# A minibinder against a DUF1257 domain-containing protein

A helical phenylalanine offers its ring to the binder at one end of this site on a DUF1257 domain-containing protein from Nostocaceae. The site continues along the helix and the edge of a neighboring strand. All structures and binding effects described here are computed, not measured.

Target sequence: MSHFSTVKTKLANRECLVQALQDLKLNPQVYETAQSLKGYYGSSQGQSAEIIVSGRTIKARADIGFKWNQSSGVYEVIHDSYETVPKLGKDFFSNKLMLAYGQRMVRAKAAELQEQFGECAIAEETNGTVQTLRLTFAGHQEVQQYVRR

Starting binder: MSEKAKELLKLFLKGLPEGAYIAVDIKEDGGKITLEVEFLITSDEEELNEELLAMKRHSDGEISFKEYLKVKKAEDEFTEEDLEFIDELRKQ

The two are predicted to dock like this:
């Protein structure tokens, strides 16, 4: 009987997902072609993924995989909840991972928008149960006259 | 809300998944546009004060943006046109 299960997500951005996993110190391994996952008994159970967090990183006996689903355009999580819930908590993928991913997405958006809305100053604050990213766009300045070389 | 601020908000929210943040507030001051993006660290409603609970319920679609602003005591900071624009962004 398989111990791996698949969880739907809204994680569409590969770079932000990898950065989020790195921020959480999960040392993800990234592959162009899906690689087999190691399950609790050593068997892949036919499961593979392009982004893998080794079970060893979280002191578990099963890997965590993030597998691209072409039809939905998002990564799906393949994990063994008997291994991941005790180590990461029941809400890890929907809360802690999504928080880290969201912050990376927000910063990527801020960088993209600077061409149109001017330099963006980013400030981060944490206040109890809320973390805030404050993005201040200065607007375009009339500083188009560099000394040209 | 200026047209520049509306365009910024629209572009900022494009492609950002609903679960990635709990609220986005926007303000303009002296030609600068500021977005405040808030992330909820806990999912337990019992740990949330009234303002944070309203924020979460707005994010979940349980109350309107206007109802959320009443809790923040910020309703007068937005025109009815601004409220319609924000509601349309929620509907896609």
């Amino acid at each position: 009987m398989s111990h791996f299960s698949t969880v739907k997500t809204k994680l569409a951005n590969r770079e932000c997902l990898v950065q989020a996993l790195q921020d959480l110190k999960l040392n993800p391994q990234v592959y162009e072609t899906a690689q087999s996952l190691k399950g609790y008994y050593g068997s892949s159970q036919g499961q593979s993924a392009e982004i893998i967090v080794s079970g060893r990183t979280i002191k578990a006996r099963a890997d965590i995989g993030f597998k691209w689903n072409q039809s939905s355009g998002v990564y799906e999580v393949i994990h063994d909840s008997y291994e991941t819930v005790p180590k990461l908590g029941k809400d890890f993928f929907s809360n802690k991972l999504m928080l880290a991913y969201g912050q990376r997405m927000v910063r990527a958006k801020a960088a993209e928008l600077q061409e149109q809305f001017g330099e963006c100053a980013i400030a981060e604050e944490t206040n109890g149960t809320v973390q805030t990213l404050r993005l201040t766009f200065a607007g375009h300045q009339e500083v188009q006259q560099y000394v040209r070389r | 809300m200026s047209e520049k601020a509306k365009e910024l908000l629209k572009l900022f929210l494009k492609g950002l998944p609903e679960g990635a943040y709990i609220a986005v507030d926007i303000k303009e001051d002296g030609g600068k546009i500021t977005l405040e993006v808030e992330f909820l660290i806990t999912s337990d409603e019992e740990e949330l004060n009234e303002e944070l609970l309203a924020m979460k319920r707005h994010s979940d679609g349980e109350i309107s943006f206007k109802e959320y602003l009443k809790v923040k005591k910020a309703e007068d900071e937005f025109t009815e046109e601004d409220l319609e624009f924000i509601d349309e962004l929620r509907k896609q």

That phenylalanine is target F117. The binder's first helix lies against it, while the binder's second strand pairs with the target's strand from Q131 to F137. Below, K10 and all residues numbered 95 or higher belong to the target, and the rest to the binder. Each variant is compared with the running best, initially the starting binder.

## I33K/T34I/E36D

On the second strand, I33 makes a backbone hydrogen bond with F137, T34 touches R134 and hydrogen-bonds to T136, and E36 forms a salt bridge with R134. Predicted affinity falls sharply. The bridge survives, but the binder shifts: L35 now pairs with F137, and V37 with L135. This slipped strand register may explain the loss, though no single edit can be blamed.

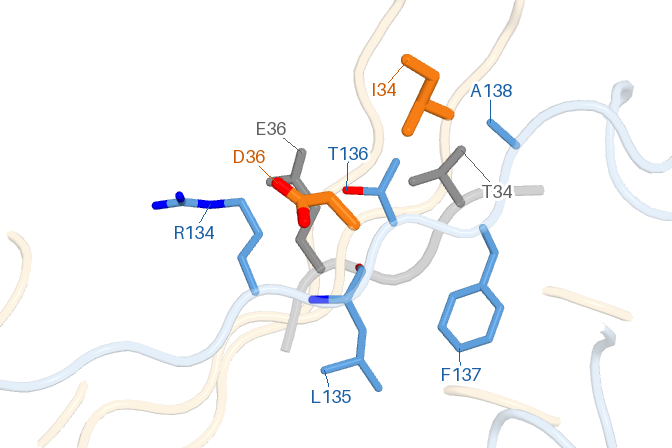
E36D and T34I near target R134 to A138, with the old binder laid onto the new pose; old side chains are gray, new ones orange and target residues blue. Dashes in these pictures mark polar contacts in a single prediction; only those that persist from model to model count as bonds in the text.

## D25F

D25, on the first strand, has no stable contact with the target. Predicted binding is improved, and this variant becomes the running best. F25 makes no lasting contact either, and L11 loses its backbone hydrogen bond to K109, so the contacts do not explain the gain.

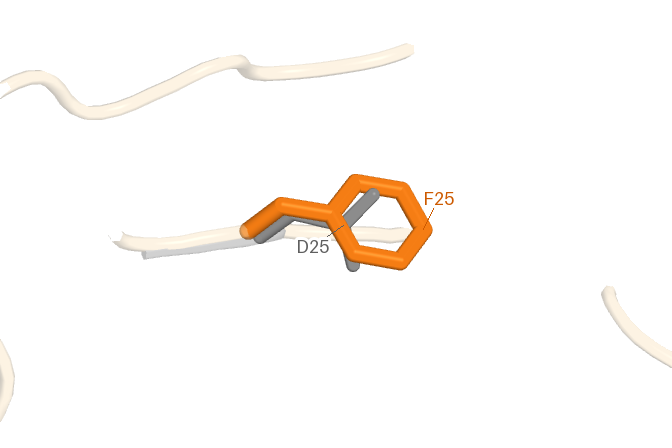
D25F, with no target residue near enough to draw.

## L8P

L8, in the first helix, rests against L113, F117 and F137. The variant scores below the running best. P8 retains only F117, and K4 leaves that ring. Proline probably both fills the space poorly and disturbs the helix.

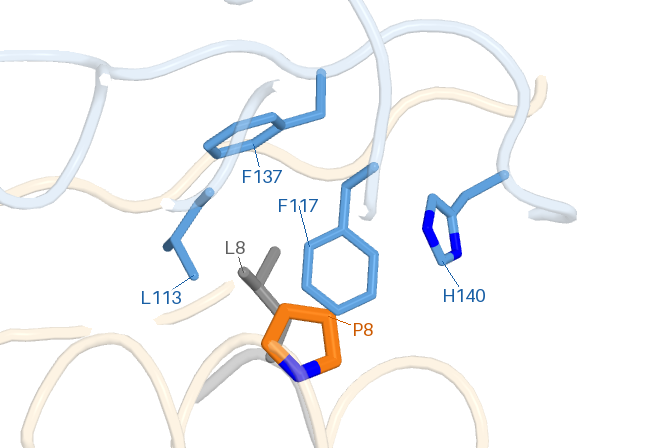
L8P beside target L113, F117, F137 and H140.

## L35Y

Strand residue L35 meets L135 through both backbone pairing and packing. Predicted binding is greatly reduced. No reliable pose emerges, so the reason is uncertain, but tyrosine may be too bulky here.

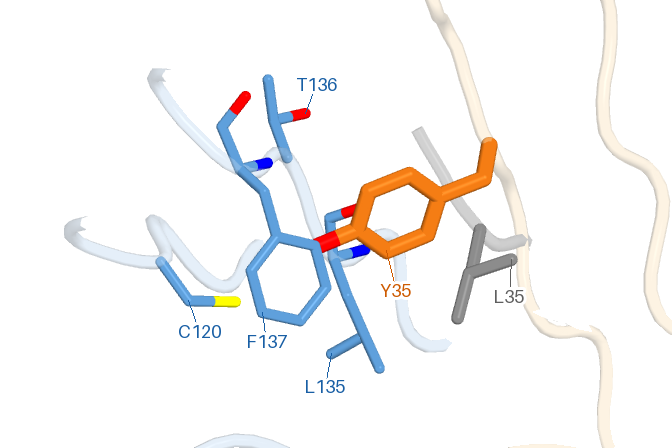
L35Y laid onto the earlier pose, near target C120, L135, T136 and F137.

## E36P

E36 lies along R134 and pairs with its charge. Predicted binding is essentially unchanged, and the edit is not kept. P36 still touches R134 without a salt bridge, suggesting that the charge pair contributes little.

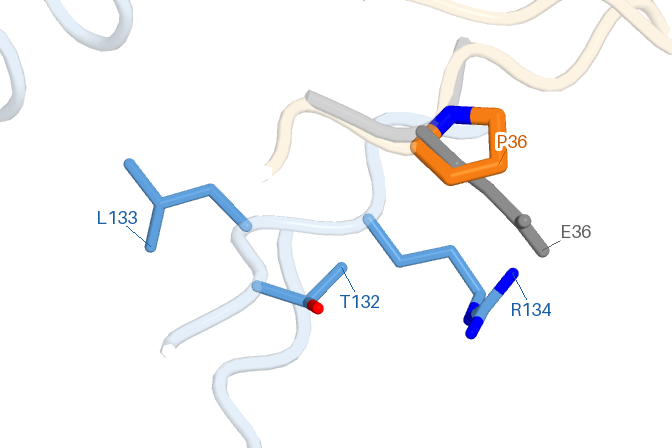
E36P opposite target T132, L133 and R134.

## K4T

K4 leans on F117 from early in the first helix. The variant scores about level with the running best, so K4 stays. Threonine also reaches the ring, and a long, charged side chain appears unnecessary.

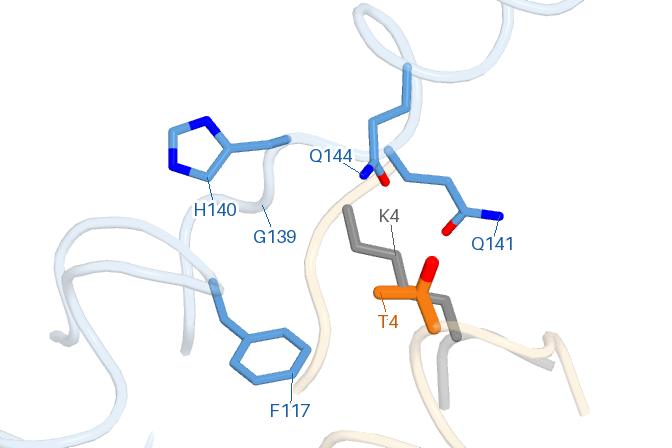
K4T with target F117, G139, H140, Q141 and Q144.

## E18I/E36D/F78Y

Loop residue E18 forms a salt bridge with target K10, E36 forms one with R134, and F78, in another loop, has no stable target contact. Predicted affinity rises, and all three edits join D25F in the running best.

I18 trades its bridge for packing against G102, D36 keeps its bridge and adds T132, and Y78 remains off the interface. L11 also regains its bond to K109. Glycine leaves room on a helix surface that isoleucine could plausibly fill, but the edits' contributions cannot be separated.

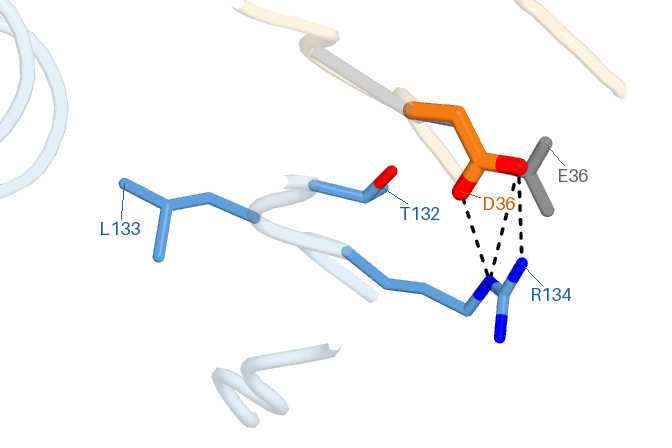
E36D alongside target T132, L133 and R134.

## F39Y

Strand residue F39 nestles among L99, G102, Q103, V106 and L133, its backbone paired with Q131. The variant is predicted to bind far more weakly. Y39 gains hydrogen bonds to R107 and Q131 but loses L99, G102 and L133. Accommodating the hydroxyl probably pulls the ring from its largely nonpolar seat, at a cost the new bonds do not repay.

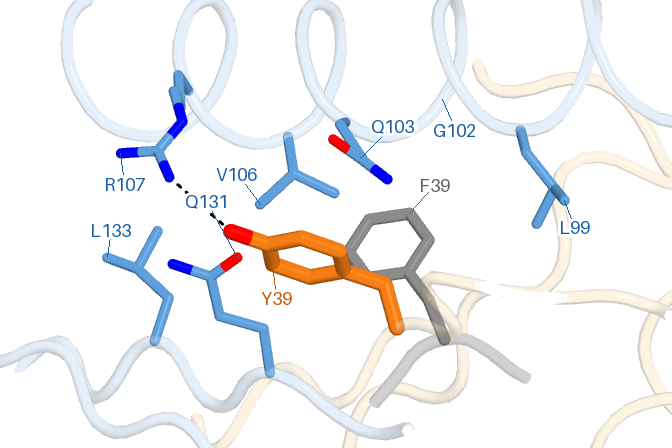
F39Y among target L99, G102, Q103, V106, R107, Q131 and L133.

## F12D

From the first helix, F12 reaches V106, K109, L113 and L135. Predicted binding is reduced. D12 forms a salt bridge and a backbone hydrogen bond with K109, but the ring's packing disappears and the binder shifts. A charge pair seems a poor substitute for nonpolar contact spanning the target's helix and strand.

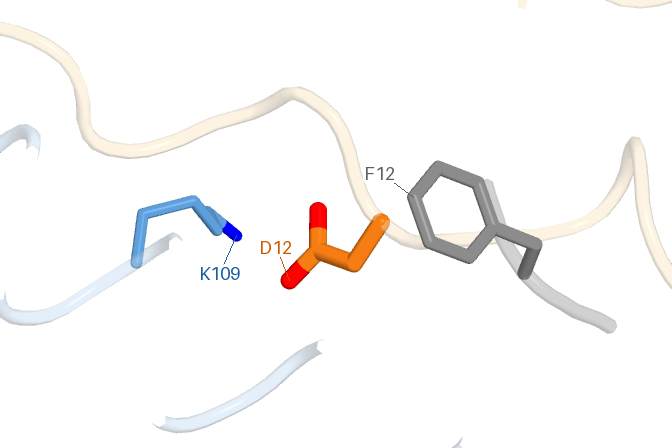
F12D and target K109, with the old binder laid onto the new pose.

## L8K/I18P/E38D

L8 contacts L113, F117 and F137, I18 covers G102, and strand residue E38 touches V130 and T132. This variant scores far below the running best. The binder adopts a different pose, in which K8 keeps only F117, P18 has no stable partner and D38 bridges to R134. Charge in a nonpolar patch and a stiffened loop could both contribute.

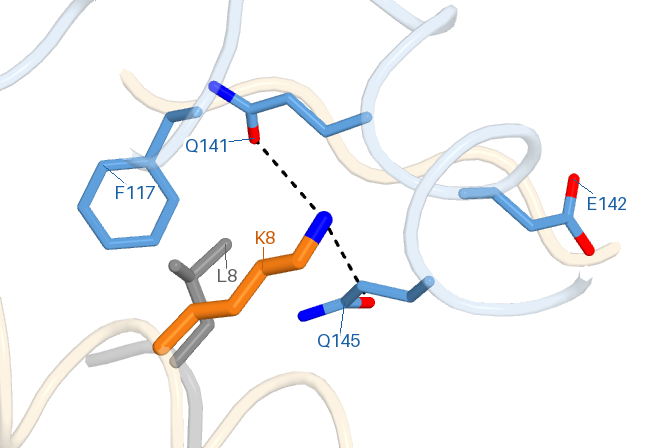
L8K near target F117, Q141, E142 and Q145, with the old binder laid onto the new pose.

## L8W

Here the leucine between L113, F117 and F137 is the only residue replaced. Predicted affinity falls steeply. W8 holds both phenylalanines but not L113, while K4 and E7 lose F117 and L11 loses L113. The large ring likely wedges the helix away from the target.

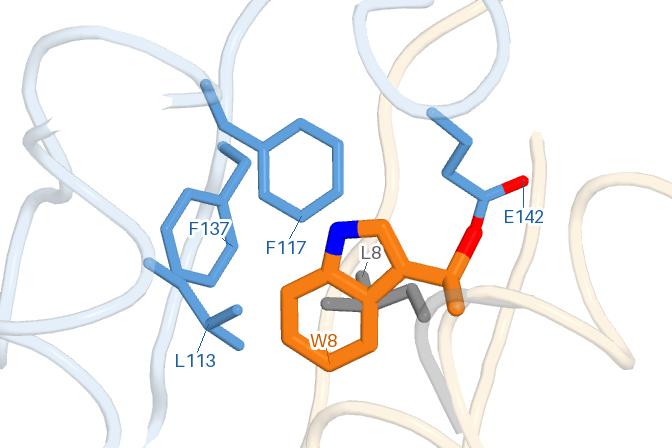
L8W against target L113, F117, F137 and E142.

## K4Q/T34W/D36W

K4 touches F117, T34 touches R134, and D36 contacts T132 and bridges to R134. Predicted binding is strongly reduced. Q4 loses contact, W34 meets T136, and W36 lies on R134. Elsewhere, F12 loses L135 and F39 loses L99, so the added bulk may unsettle packing beyond the edited positions, although no edit is isolated.

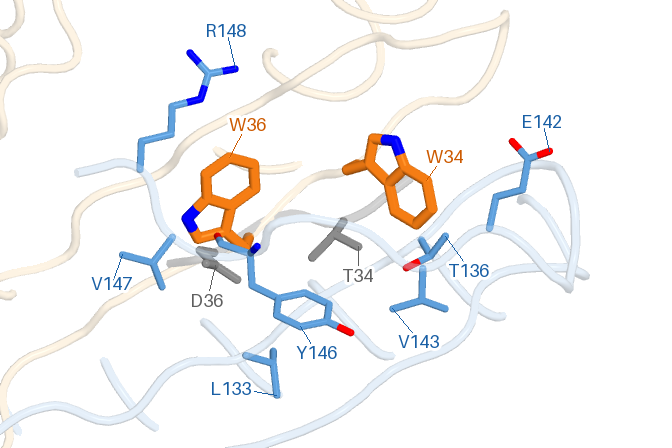
D36W and T34W with target L133, T136, E142, V143 and Y146 to R148.

## I33Y

I33 pairs with F137 through its backbone. The variant is predicted to bind more weakly. Y33 preserves that pairing and adds G139, but E7 loses F117, L8 loses L113, and I41 loses a hydrogen bond to N95. The larger side chain may subtly alter how the binder sits.

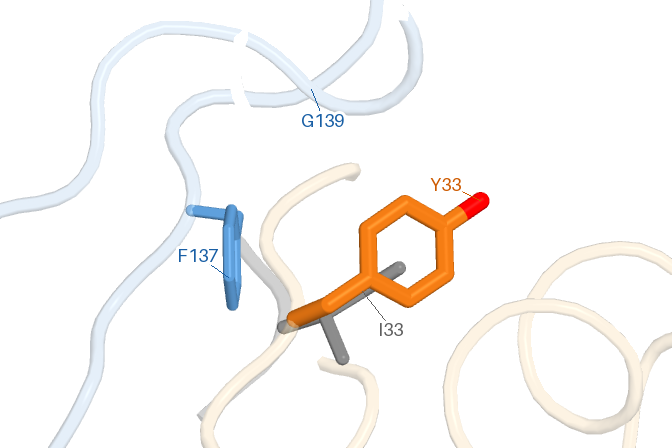
I33Y next to target F137 and G139.

## E7V/L11V/I41F

In the helix, E7 touches F117, and L11 touches L113 and F117. Loop residue I41 lies along T129 to Q131 and bonds to N95 and T129. The combination scores below the running best. V7 keeps F117, V11 loses it, and F41 gains L99 while giving up N95 and V130. Changes at either end of the interface could be responsible.

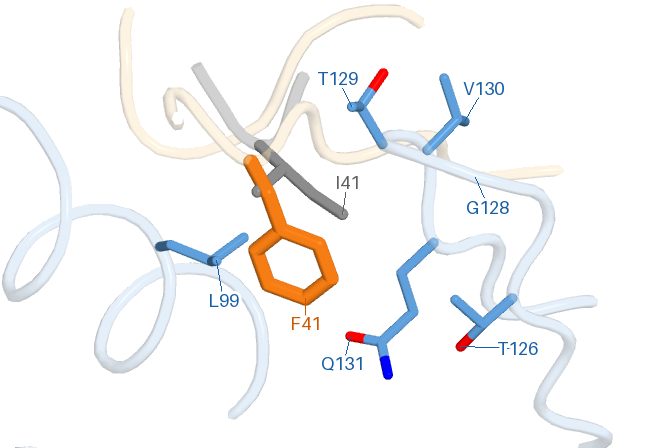
I41F near target L99, T126 and G128 to Q131.

## L11E

L11 covers L113 and F117 and makes a backbone hydrogen bond to K109. Predicted affinity holds about steady, and the running best keeps leucine. E11 retains K109 and F117, although both it and L8 lose L113. This position may be exposed enough for the charge to remain in water.

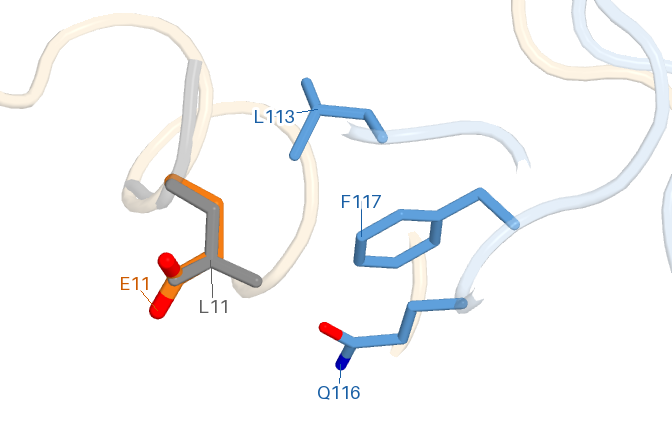
L11E beside target L113, Q116 and F117.

## L16E/P17M/L35Q

In the loop, L16 rests on M105, and P17 only grazes target K10, Y101 and M105. On the strand, L35 pairs with L135. Predicted binding is much reduced. E16 loses contact, M17 meets M105 and K109, and Q35 pairs with F137 as the binder shifts. Making two leucines polar may loosen the original register, but the individual effects are unknown.

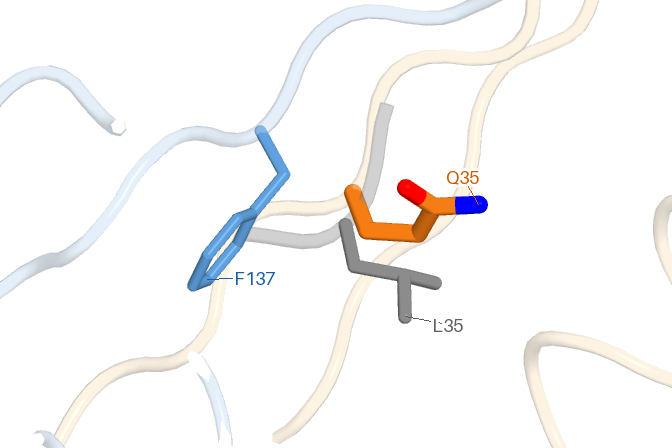
L35Q and target F137, with the old binder laid onto the new pose.

## L35W

L35, packed against and paired with L135, now changes alone. The variant scores far below the running best. W35 keeps the backbone bond, but its side chain moves to F137 and the pose shifts. As with tyrosine, the likely problem is an aromatic ring in a space suited to leucine.

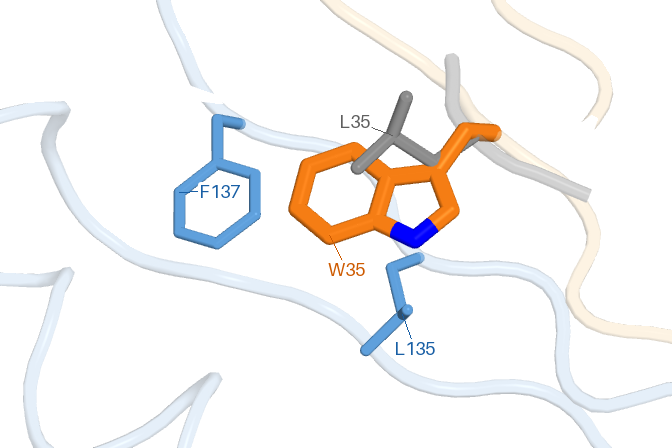
L35W with target L135 and F137.

## D25F/E18I/E36D/F78Y

The overall best carries these four edits and is predicted to bind far more tightly than the starting binder.

Final binder: MSEKAKELLKLFLKGLPIGAYIAVFIKEDGGKITLDVEFLITSDEEELNEELLAMKRHSDGEISFKEYLKVKKAEDEYTEEDLEFIDELRKQ

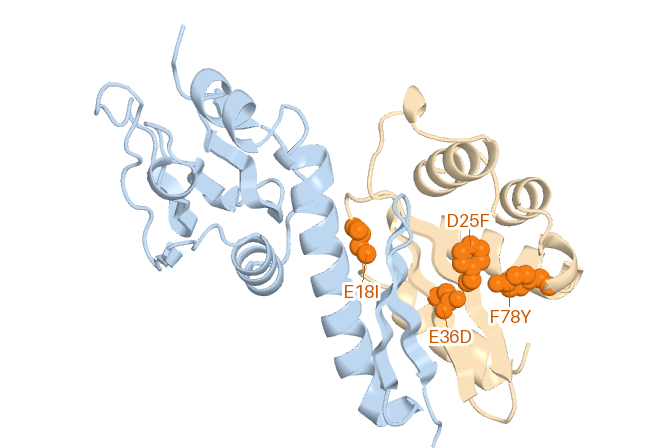
The final complex, with the target pale blue, the binder pale orange and side chains that differ from the start as orange spheres.

## What this target wants from a binder

The predictions favor a strand held in register, with binder I33, L35, V37 and F39 paired to target F137, L135, L133 and Q131. Around it they favor closely fitted nonpolar side chains: leucine at binder positions 8 and 35, and phenylalanine at 12 and 39. Isoleucine is preferred to tyrosine at 33. Phenylalanine at 25 helps for reasons the contacts leave open, while I18, D36 and Y78 are supported only as a group.

Binder positions 4, 11 and 36 appear more forgiving, accepting threonine, glutamate and proline respectively. The predictions argue against large aromatics or proline at 8, large aromatics at 35, aspartate at 12 and a ring hydroxyl at 39. At those last two positions, new polar bonds do not make up for lost nonpolar packing.